The surface this nanobody covers on its target, a DUF952 domain-containing protein from Cytophagales, is built from helices, loops and a few strand residues. It offers acidic side chains, exposed backbone and a cluster of aromatic rings.

Target sequence: MLYRIAQPADWQQAQDTGFFASADLTAEGFIHASELAQVLETARLYYRNSPDAVLLEVPEKGLAAAGVRVEREWAAGRQAWFPHVFGRIPLASISRCWPFPVAPDGSAQLPPELG

Starting nanobody: QVQLQESGGGLVQAGGSLRLSCTTSGFTFSAASLSWFRQAPGEEREFVGAIVALNNSLDYADSVKGRFTISRDNAKNTFYLQMNSLKTEDTAVYYCAKAKDFFNMFQAGLIFYWGQGTQVTVSS

Co-folded model of the target and the binder:
């Protein structure tokens, strides 16, 4: 099960076009996703002061069925393997969405359903 | 190919201001996360500040918070560092930097693309 912190504009664009995309797909050729245990530190490091962010749940089976490749690659800056999604995420592959406000200091809380 | 070119360095008195520019090519500028680093003589390169493309957030080293401001101009593919209230401790070569994976943007040892650097000298 993959998770993605999303800005409200990117989430709105996904709802309008049927596909989620973000700056990292354009700049680096893949969307950075997280395992559940990686979400809070990712928020702290890269999503500071995002009061309107959302957390997207993305089943890998849905991505595989849509032909979207996922690879776990080593992230030296995090000293861990991270899921990378090599393409846009179809809206149909996003199973759940929650408000996920990230404070100015990067603190956030997982939704109760995940906790 | 990724190119980064810093300019705007020079000699300035303590308390003064200076603006550094980094002109870029070889990548989609508006989607990129970019960092400033600096290196004083005999020291390792240290993080100064960055813009994270995902949310356009600005992050700064504690030593420069409130004095330095990062901005960019997408029309000019140019990344800026405005330095105010300069101290002699700010004397260093300043580098524009881009990681291949933005997860690596805060650590000098993980940066892949560097500019040539521009010297900033703050006199007392």
């Amino acid at each position: 099960m993959l998770y993605r912190i999303a800005q409200p504009a990117d989430w709105q664009q996904a709802q309008d076009t049927g596909f989620f995309a973000s700056a990292d797909l354009t700049a680096e050729g893949f969307i950075h996703a997280s395992e559940l245990a990686q979400v809070l530190e990712t928020a702290r490091l890269y999503y500071r002061n995002s009061p309107d962010a959302v957390l997207l749940e993305v089943p890998e089976k849905g991505l595989a069925a849509a032909g979207v490749r996922v690879e776990r690659e080593w992230a030296a800056g995090r000293q861990a393997w991270f899921p990378h999604v090599f393409g846009r995420i179809p809206l149909a592959s996003i199973s759940r969405c929650w408000p996920f406000p990230v404070a100015p200091d990067g603190s956030a809380q997982l939704p109760p359903e995940l906790g | 190919q990724v190119q980064l070119q810093e300019s705007g360095g020079g000699l300035v008195q303590a308390g003064g201001s200076l603006r550094l520019s980094c002109t870029t090519s070889g990548f989609t500028f508006s989607a990129a996360s970019l960092s400033w680093f600096r290196q004083a003589p005999g020291e390792e390169r240290e993080f100064v500040g960055a813009i994270v493309a995902l949310n356009n957030s600005l992050d700064y080293a504690d030593s420069v918070k409130g004095r330095f401001t990062i901005s960019r101009d997408n029309a000019k593919n140019t990344f800026y560092l405005q330095m105010n209230s300069l101290k002699t401790e700010d004397t260093a070569v300043y580098y524009c930097a881009k990681a291949k994976d933005f997860f690596n943007m805060f650590q000098a040892g993980l940066i892949f693309y560097w500019g040539q650097g521009t010297q900033v000298t703050v006199s007392s």

Numbering runs sequentially along each chain, not by an antibody scheme. The binder's CDR1 lies against target Ala23, Thr26 and Ala27, its CDR2 reaches Gln7, Asp24 and Tyr47, and its CDR3 covers Glu28, His32, Tyr46 and the loop around Gly77. Every structure and every effect on binding described here is computed, not measured. Each trial makes replacements in the parent sequence, meaning the best design so far, and is compared with it.

Problem. Binder Ala53, in CDR2, only grazes target Ala23. What happens with A53V?

Solution. Computed binding falls steeply, and the variant cannot be placed on the target with confidence. The loop may have no room for a branched side chain here, though there is no reliable structure to show it. Ala53 stays.

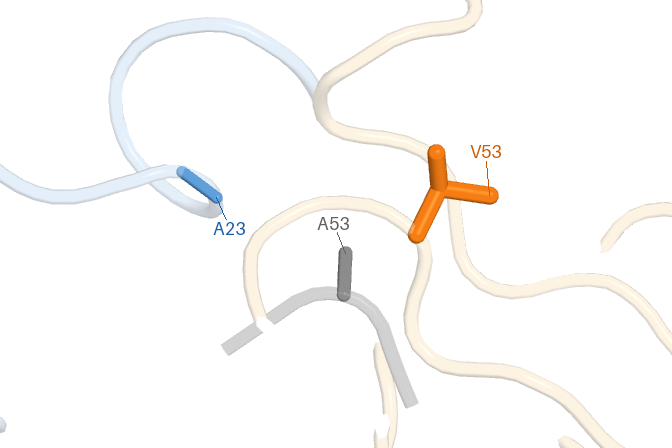
A53V near target Ala23, with the variant laid onto the parent's pose, the old side chain gray, the new one orange and the target blue. Each close-up shows one of several predicted models, with close polar atoms joined by dashes; the description keeps to bonds found in a majority of the models.

Problem. Binder Phe106, in CDR3, rests against target Tyr46. F106L exchanges its ring for an aliphatic side chain. How does the design respond?

Solution. Computed binding goes far down, and no dependable complex emerges. Leucine is hydrophobic too, so the size or flat face of the ring probably matters. The parent sequence keeps Phe106.

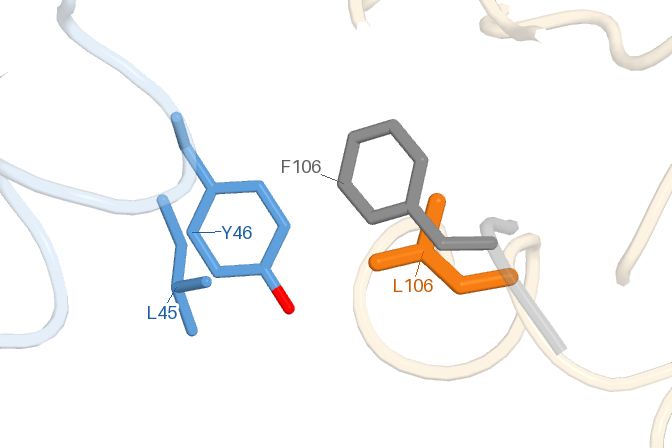
F106L beside target Leu45 and Tyr46.

Problem. Binder Val52, in CDR2, just reaches target Tyr46. What does the extra carbon of V52I do?

Solution. It raises computed binding. Ile52 now packs against Tyr46, and binder Asn55 gains a hydrogen bond to that tyrosine's backbone. The longer side chain plausibly fills a small gap while keeping valine's branched shape. V52I joins the parent sequence.

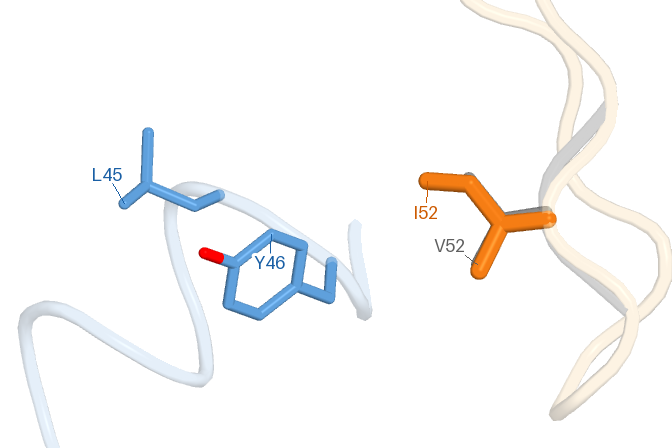
V52I with target Leu45 and Tyr46.

Problem. Binder Ala31, in CDR1, contacts target Ala23, Thr26 and Ala27, while Phe103, in CDR3, sits among target His32, Tyr46, Arg78 and Phe82. What follows from A31I + F103T?

Solution. Computed binding goes down, and the pair is dropped. Ile31 touches the same residues as alanine, but Thr103 retains only Tyr46, and binder Thr28 loses target Thr26. Emptying the ring's pocket is the likelier cause, although the replacements are not tested apart.

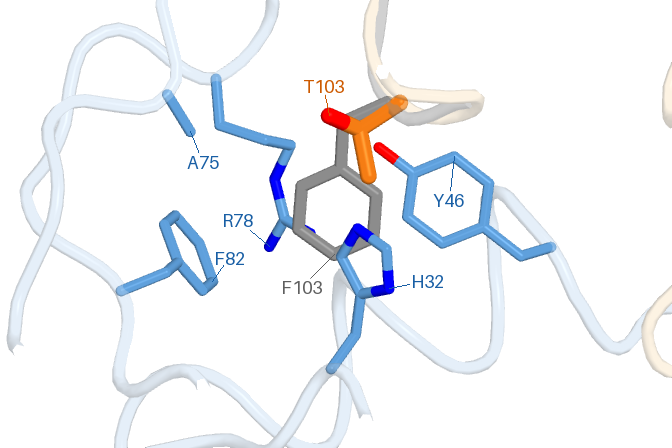
F103T among target His32, Tyr46, Ala75, Arg78 and Phe82.

Problem. With Ile52 now next door, binder Ala53 still only brushes target Ala23. How does A53V fare in this setting?

Solution. Again computed binding drops sharply, with no trustworthy placement. The same result in two backgrounds suggests that position 53 needs to be small, perhaps to preserve the shape of CDR2. Alanine is retained.

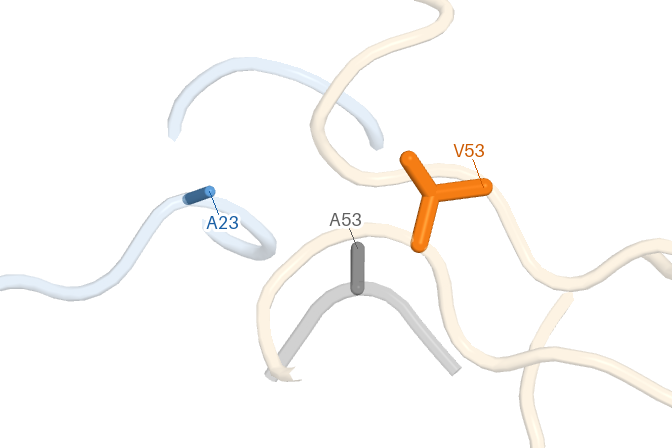
A53V next to target Ala23.

Problem. Binder Asn55, in CDR2, lies against target Gln7 and hydrogen-bonds to target Ser50 and the Tyr46 backbone. Which way does N55S move things?

Solution. Computed binding goes up. Ser55 keeps the bond to the Tyr46 backbone, gives up Ser50 and settles against target Tyr47, while binder Leu54 picks up target Ala23. A shorter polar side chain may let the loop fit more closely. N55S is carried forward.

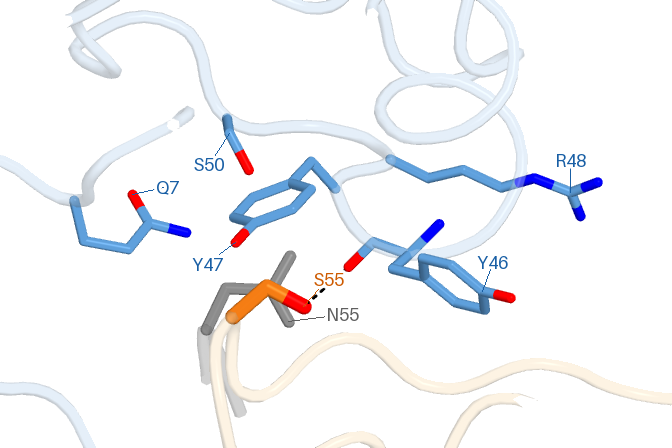
N55S with target Gln7, Tyr46, Tyr47, Arg48 and Ser50.

Problem. Binder Phe103 and Phe106 both touch target Tyr46, and Phe103 also meets target His32, Arg78 and Phe82. What comes of F103I + F106I?

Solution. The result is a large fall in computed binding, with no credible docked arrangement. Isoleucine probably cannot reproduce the broad ring surfaces around Tyr46, though the blame cannot be divided between the positions. Both phenylalanines remain.

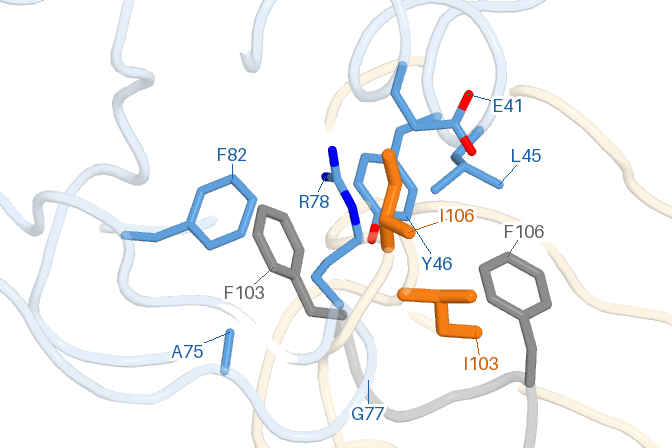
F103I + F106I laid onto the parent's pose, near target Leu45, Tyr46, Arg78 and Phe82.

Problem. In CDR3, binder Lys100 skims target Glu28. Its neighbor Asp101 packs against and hydrogen-bonds to target His32, but lies near the like charge of Glu28. What is the net effect of K100N + D101H?

Solution. Computed binding declines, so neither is kept. Asn100 remains peripheral, His101 bonds to Glu28 and leans on target Phe30 instead of His32, and binder Leu54 loses target Ala23. Giving up His32, or the lysine's positive charge, may cost more than relieving the repulsion gains.

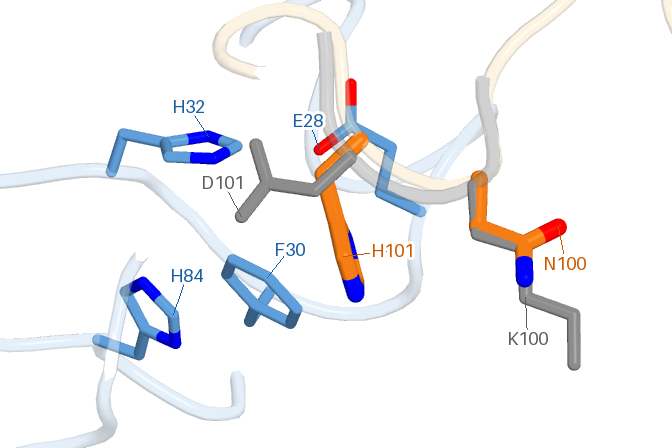
K100N + D101H with target Glu28, Phe30, His32 and His84.

Problem. F103Y adds a hydroxyl to the binder ring that lies among target His32, Tyr46, Arg78 and Phe82. What difference does it make?

Solution. Computed binding holds about level. Tyr103 keeps those neighbors and makes a backbone hydrogen bond to Tyr46, while binder Leu54 slips off target Ala23. The pocket seems to accept either ring, and Phe103 stays.

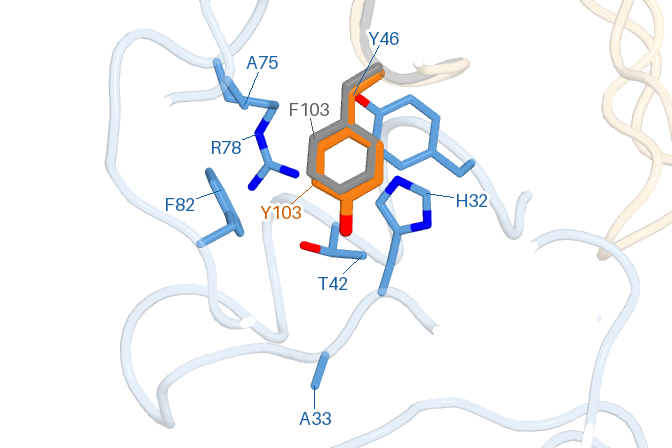
F103Y among target residues including His32, Tyr46, Arg78 and Phe82.

Problem. Binder Phe106 still lies against target Tyr46. What does F106L do now that the parent sequence carries Ile52 and Ser55?

Solution. Computed binding goes down, though less severely than before. Leu106 makes only glancing contact with target Leu45 and Tyr46, and binder Leu54 loses target Ala23. Hydrogen bonds gained by binder Phe103 and Gln107 apparently cannot make up for the missing ring, so Phe106 is kept.

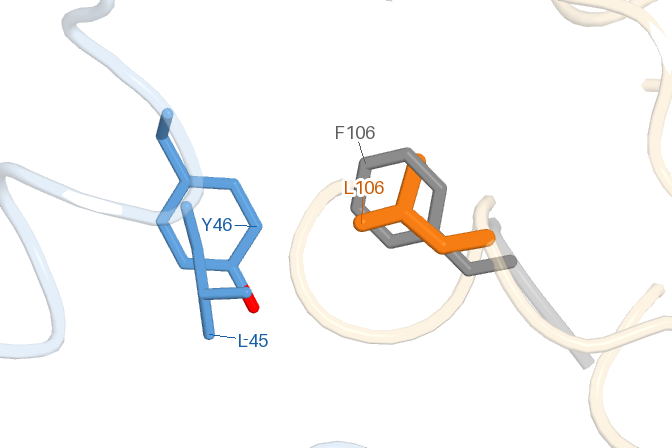
F106L alongside target Leu45 and Tyr46.

Problem. Binder Thr28, in CDR1, touches target Thr26. Binder Phe102, in CDR3, contacts target His32 and Tyr46 and bonds through its backbone to Glu28. Where does T28I + F102L leave the design?

Solution. About where it was in computed binding. Ile28 and Leu102 preserve those contacts, and the leucine also packs against Glu28. Nearby, some packing is gained and some lost. Both positions appear tolerant, unless opposite effects cancel. The parent sequence is unchanged.

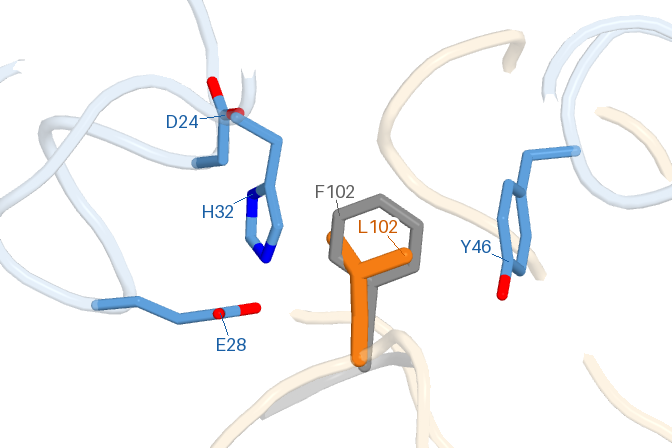
F102L with target Asp24, Glu28, His32 and Tyr46.

Problem. Binder Leu54, in CDR2, lies against target Arg4, Ala23 and Asp24, and Asn104, in CDR3, hydrogen-bonds to the backbone of target Gly77. What does L54I + N104D bring?

Solution. Computed binding rises, and both replacements enter the parent sequence. Ile54 packs against target Asp24 and Tyr47, and Asp104 keeps the Gly77 bond. Binder Phe102 gains contact with Asp24, and binder Gln107 bonds to the Gly77 backbone. Isoleucine may fit better beside Tyr47, or aspartate may suit the loop bearing target Arg78, but neither can be credited alone.

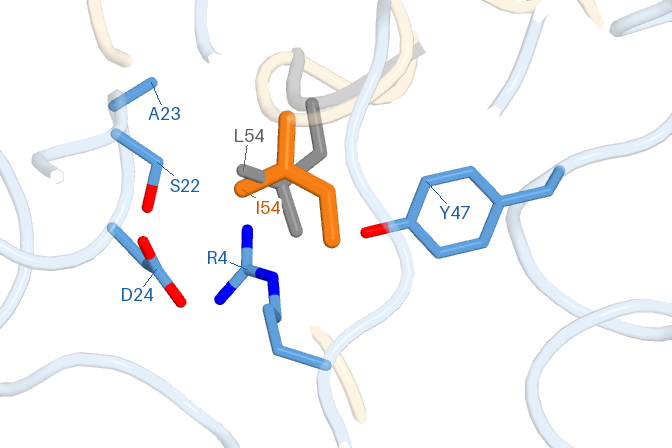
L54I with target Arg4, Ser22, Ala23, Asp24 and Tyr47.

Problem. Binder Phe103 now touches target Ala75 as well as His32, Tyr46, Arg78 and Phe82. How does F103Y compare here?

Solution. Computed binding scarcely moves. Tyr103 loses Ala75 but holds the rest, and binder Ile54 gains target Ala23. The ring again seems to matter more than the hydroxyl, and phenylalanine remains.

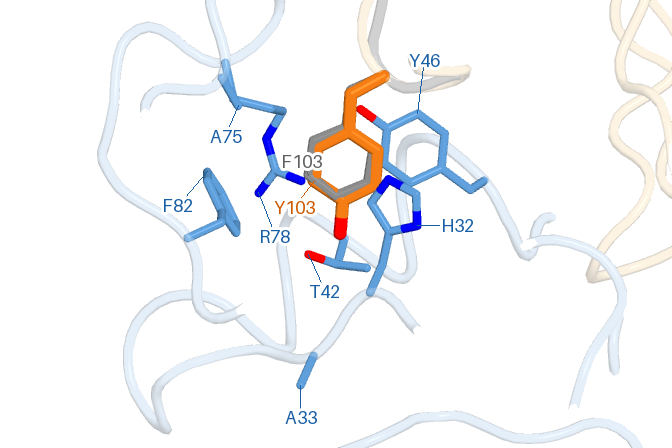
F103Y surrounded by target residues including His32, Tyr46, Ala75 and Phe82.

Problem. Binder Ala31 contacts target Ala23 and Thr26. Binder Ser55 bonds through its backbone to target Gln7, hydrogen-bonds to the Tyr46 backbone and touches Tyr47. What results from A31W + S55V?

Solution. Computed binding goes down a long way, and the pair is discarded. Trp31 reaches nothing new, and Val55 keeps Gln7 and Tyr47 but loses the Tyr46 bond. Among other shifts, binder Thr28 leaves Thr26, and binder Ser57 loses its bond to the backbone of target Arg48. The missing hydroxyl, the tryptophan's bulk or both could be responsible.

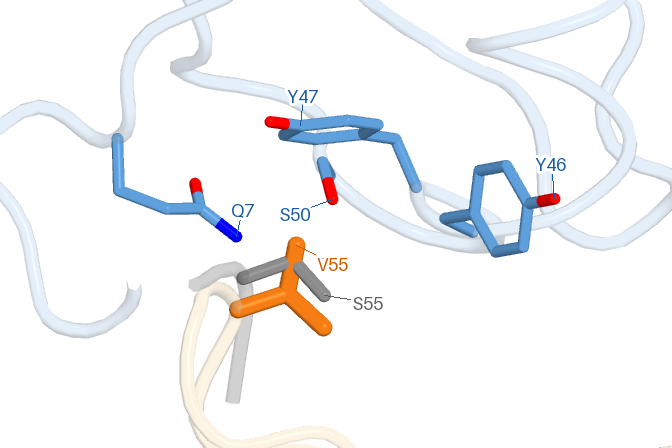
S55V with target Gln7, Tyr46, Tyr47 and Ser50.

Problem. Binder Asp59, in CDR2, is only just within reach of target Leu45 and Arg48. What happens when D59E lengthens it?

Solution. Computed binding stays essentially the same. Glu59 forms a salt bridge with Arg48, and binder Ile54 gains target Ala23, so the contacts alone do not explain the result. Perhaps the bridge only repays the cost of shedding water and fixing flexible side chains. Asp59 is retained.

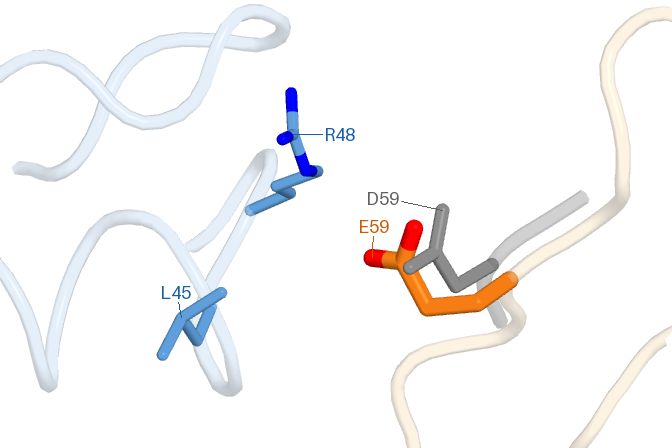
D59E near target Leu45 and Arg48.

Problem. Binder Ile54 rests on target Asp24 and Tyr47, while its neighbor Ser55 engages target Gln7, Tyr47 and the Tyr46 backbone. How does I54W + S55A turn out?

Solution. It lowers computed binding greatly and is not kept. Trp54 adds target Ala23 to the existing contacts, but Ala55 makes no hydrogen bonds and hardly meets Gln7. Losing the serine may release the loop, or the large tryptophan may push it out of position.

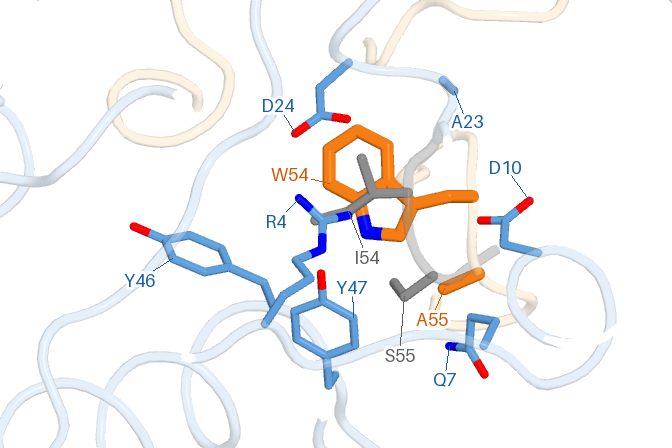
I54W + S55A with target residues including Gln7, Ala23, Asp24, Tyr46 and Tyr47.

Problem. Binder Phe102 packs against target Asp24, His32 and Tyr46, with its backbone bonded to Glu28. What does F102L do by itself?

Solution. There is no appreciable change in computed binding. Leu102 keeps the backbone bond, His32 and Tyr46, and trades packing on Asp24 for Glu28, while binder Phe103 loses target Ala75. A ring appears optional at position 102, though the parent sequence keeps it.

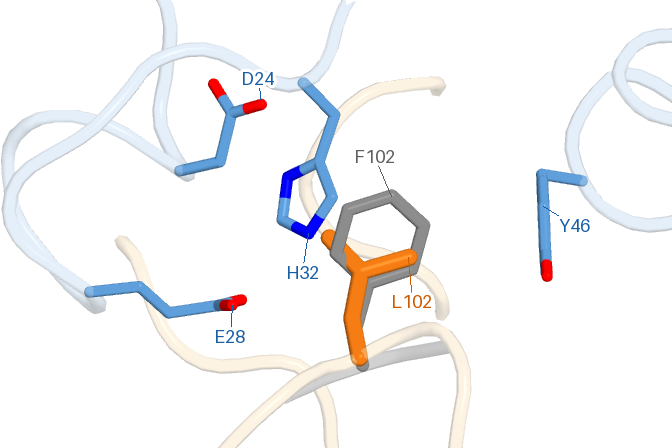
F102L beside target Asp24, Glu28, His32 and Tyr46.

Problem. Take the same binder Phe102, with its packing and its backbone bond to target Glu28. What about F102P?

Solution. Computed binding falls, and Phe102 stays. Pro102 touches target Glu28 and His32 but loses Asp24, Tyr46 and the hydrogen bond, and CDR2 loses contacts with target Tyr47 and Arg48. Proline has no amide hydrogen to donate and restricts the backbone, which probably explains why it differs from leucine.

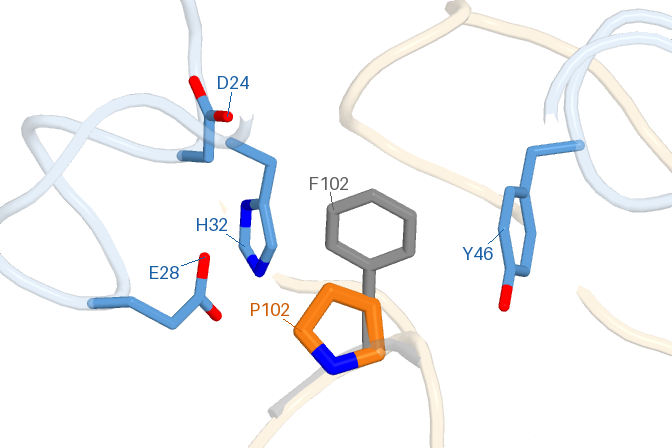
F102P with target Asp24, Glu28, His32 and Tyr46.

Problem. Binder Phe102 lies among target Asp24, Glu28, His32 and Tyr46, and binder Asp104 bonds to the backbone of target Gly77. What is the effect of F102I + D104R?

Solution. Computed binding plunges, and no reliable complex is predicted. Isoleucine's branching next to the backbone may distort CDR3, or arginine may be crowded or repelled near target Arg78. These remain guesses, and neither replacement is kept.

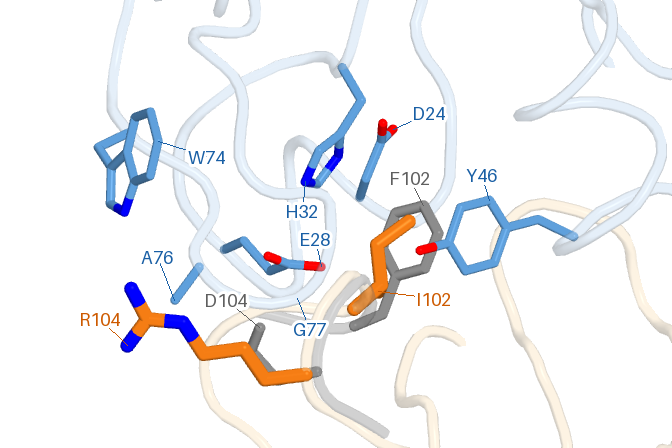
F102I + D104R with target residues including Glu28, His32, Tyr46 and Gly77.

The best design overall comes from trial 12 and carries V52I + L54I + N55S + N104D. Its computed binding is far above that of the starting nanobody, and its interface is predicted with confidence.

Final nanobody: QVQLQESGGGLVQAGGSLRLSCTTSGFTFSAASLSWFRQAPGEEREFVGAIIAISNSLDYADSVKGRFTISRDNAKNTFYLQMNSLKTEDTAVYYCAKAKDFFDMFQAGLIFYWGQGTQVTVSS

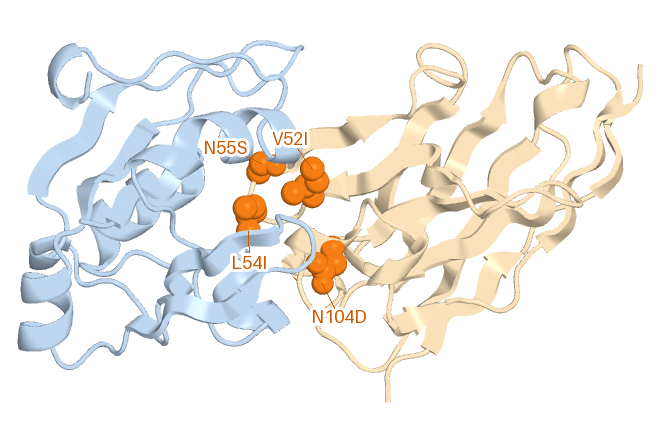
The whole final complex, with the target pale blue, the binder pale orange and the side chains that differ from the start as orange spheres.

The predictions favor a binder that surrounds target Tyr46 with hydrophobic side chains. That means isoleucine at binder position 52, phenylalanine at 106, and phenylalanine or tyrosine at 103, where the ring also meets target His32, Arg78 and Phe82. Binder position 102 accepts phenylalanine or leucine, with its backbone free to bond to target Glu28. Beside this core, the favored binder has a small alanine at 53, serine at 55 bonding to the target's Tyr46 backbone, and Lys100 with Asp101, the latter holding target His32. Binder Ile54 and Asp104 are favored as a pair, while a salt bridge from position 59 adds no clear computed benefit.

The predictions argue against valine at binder position 53, proline at 102 and leucine at 106. On the weaker evidence of paired replacements, they also discourage removing the ring at 103, combining tryptophan at 31 or 54 with loss of the hydroxyl at 55, and pairing isoleucine at 102 with arginine at 104.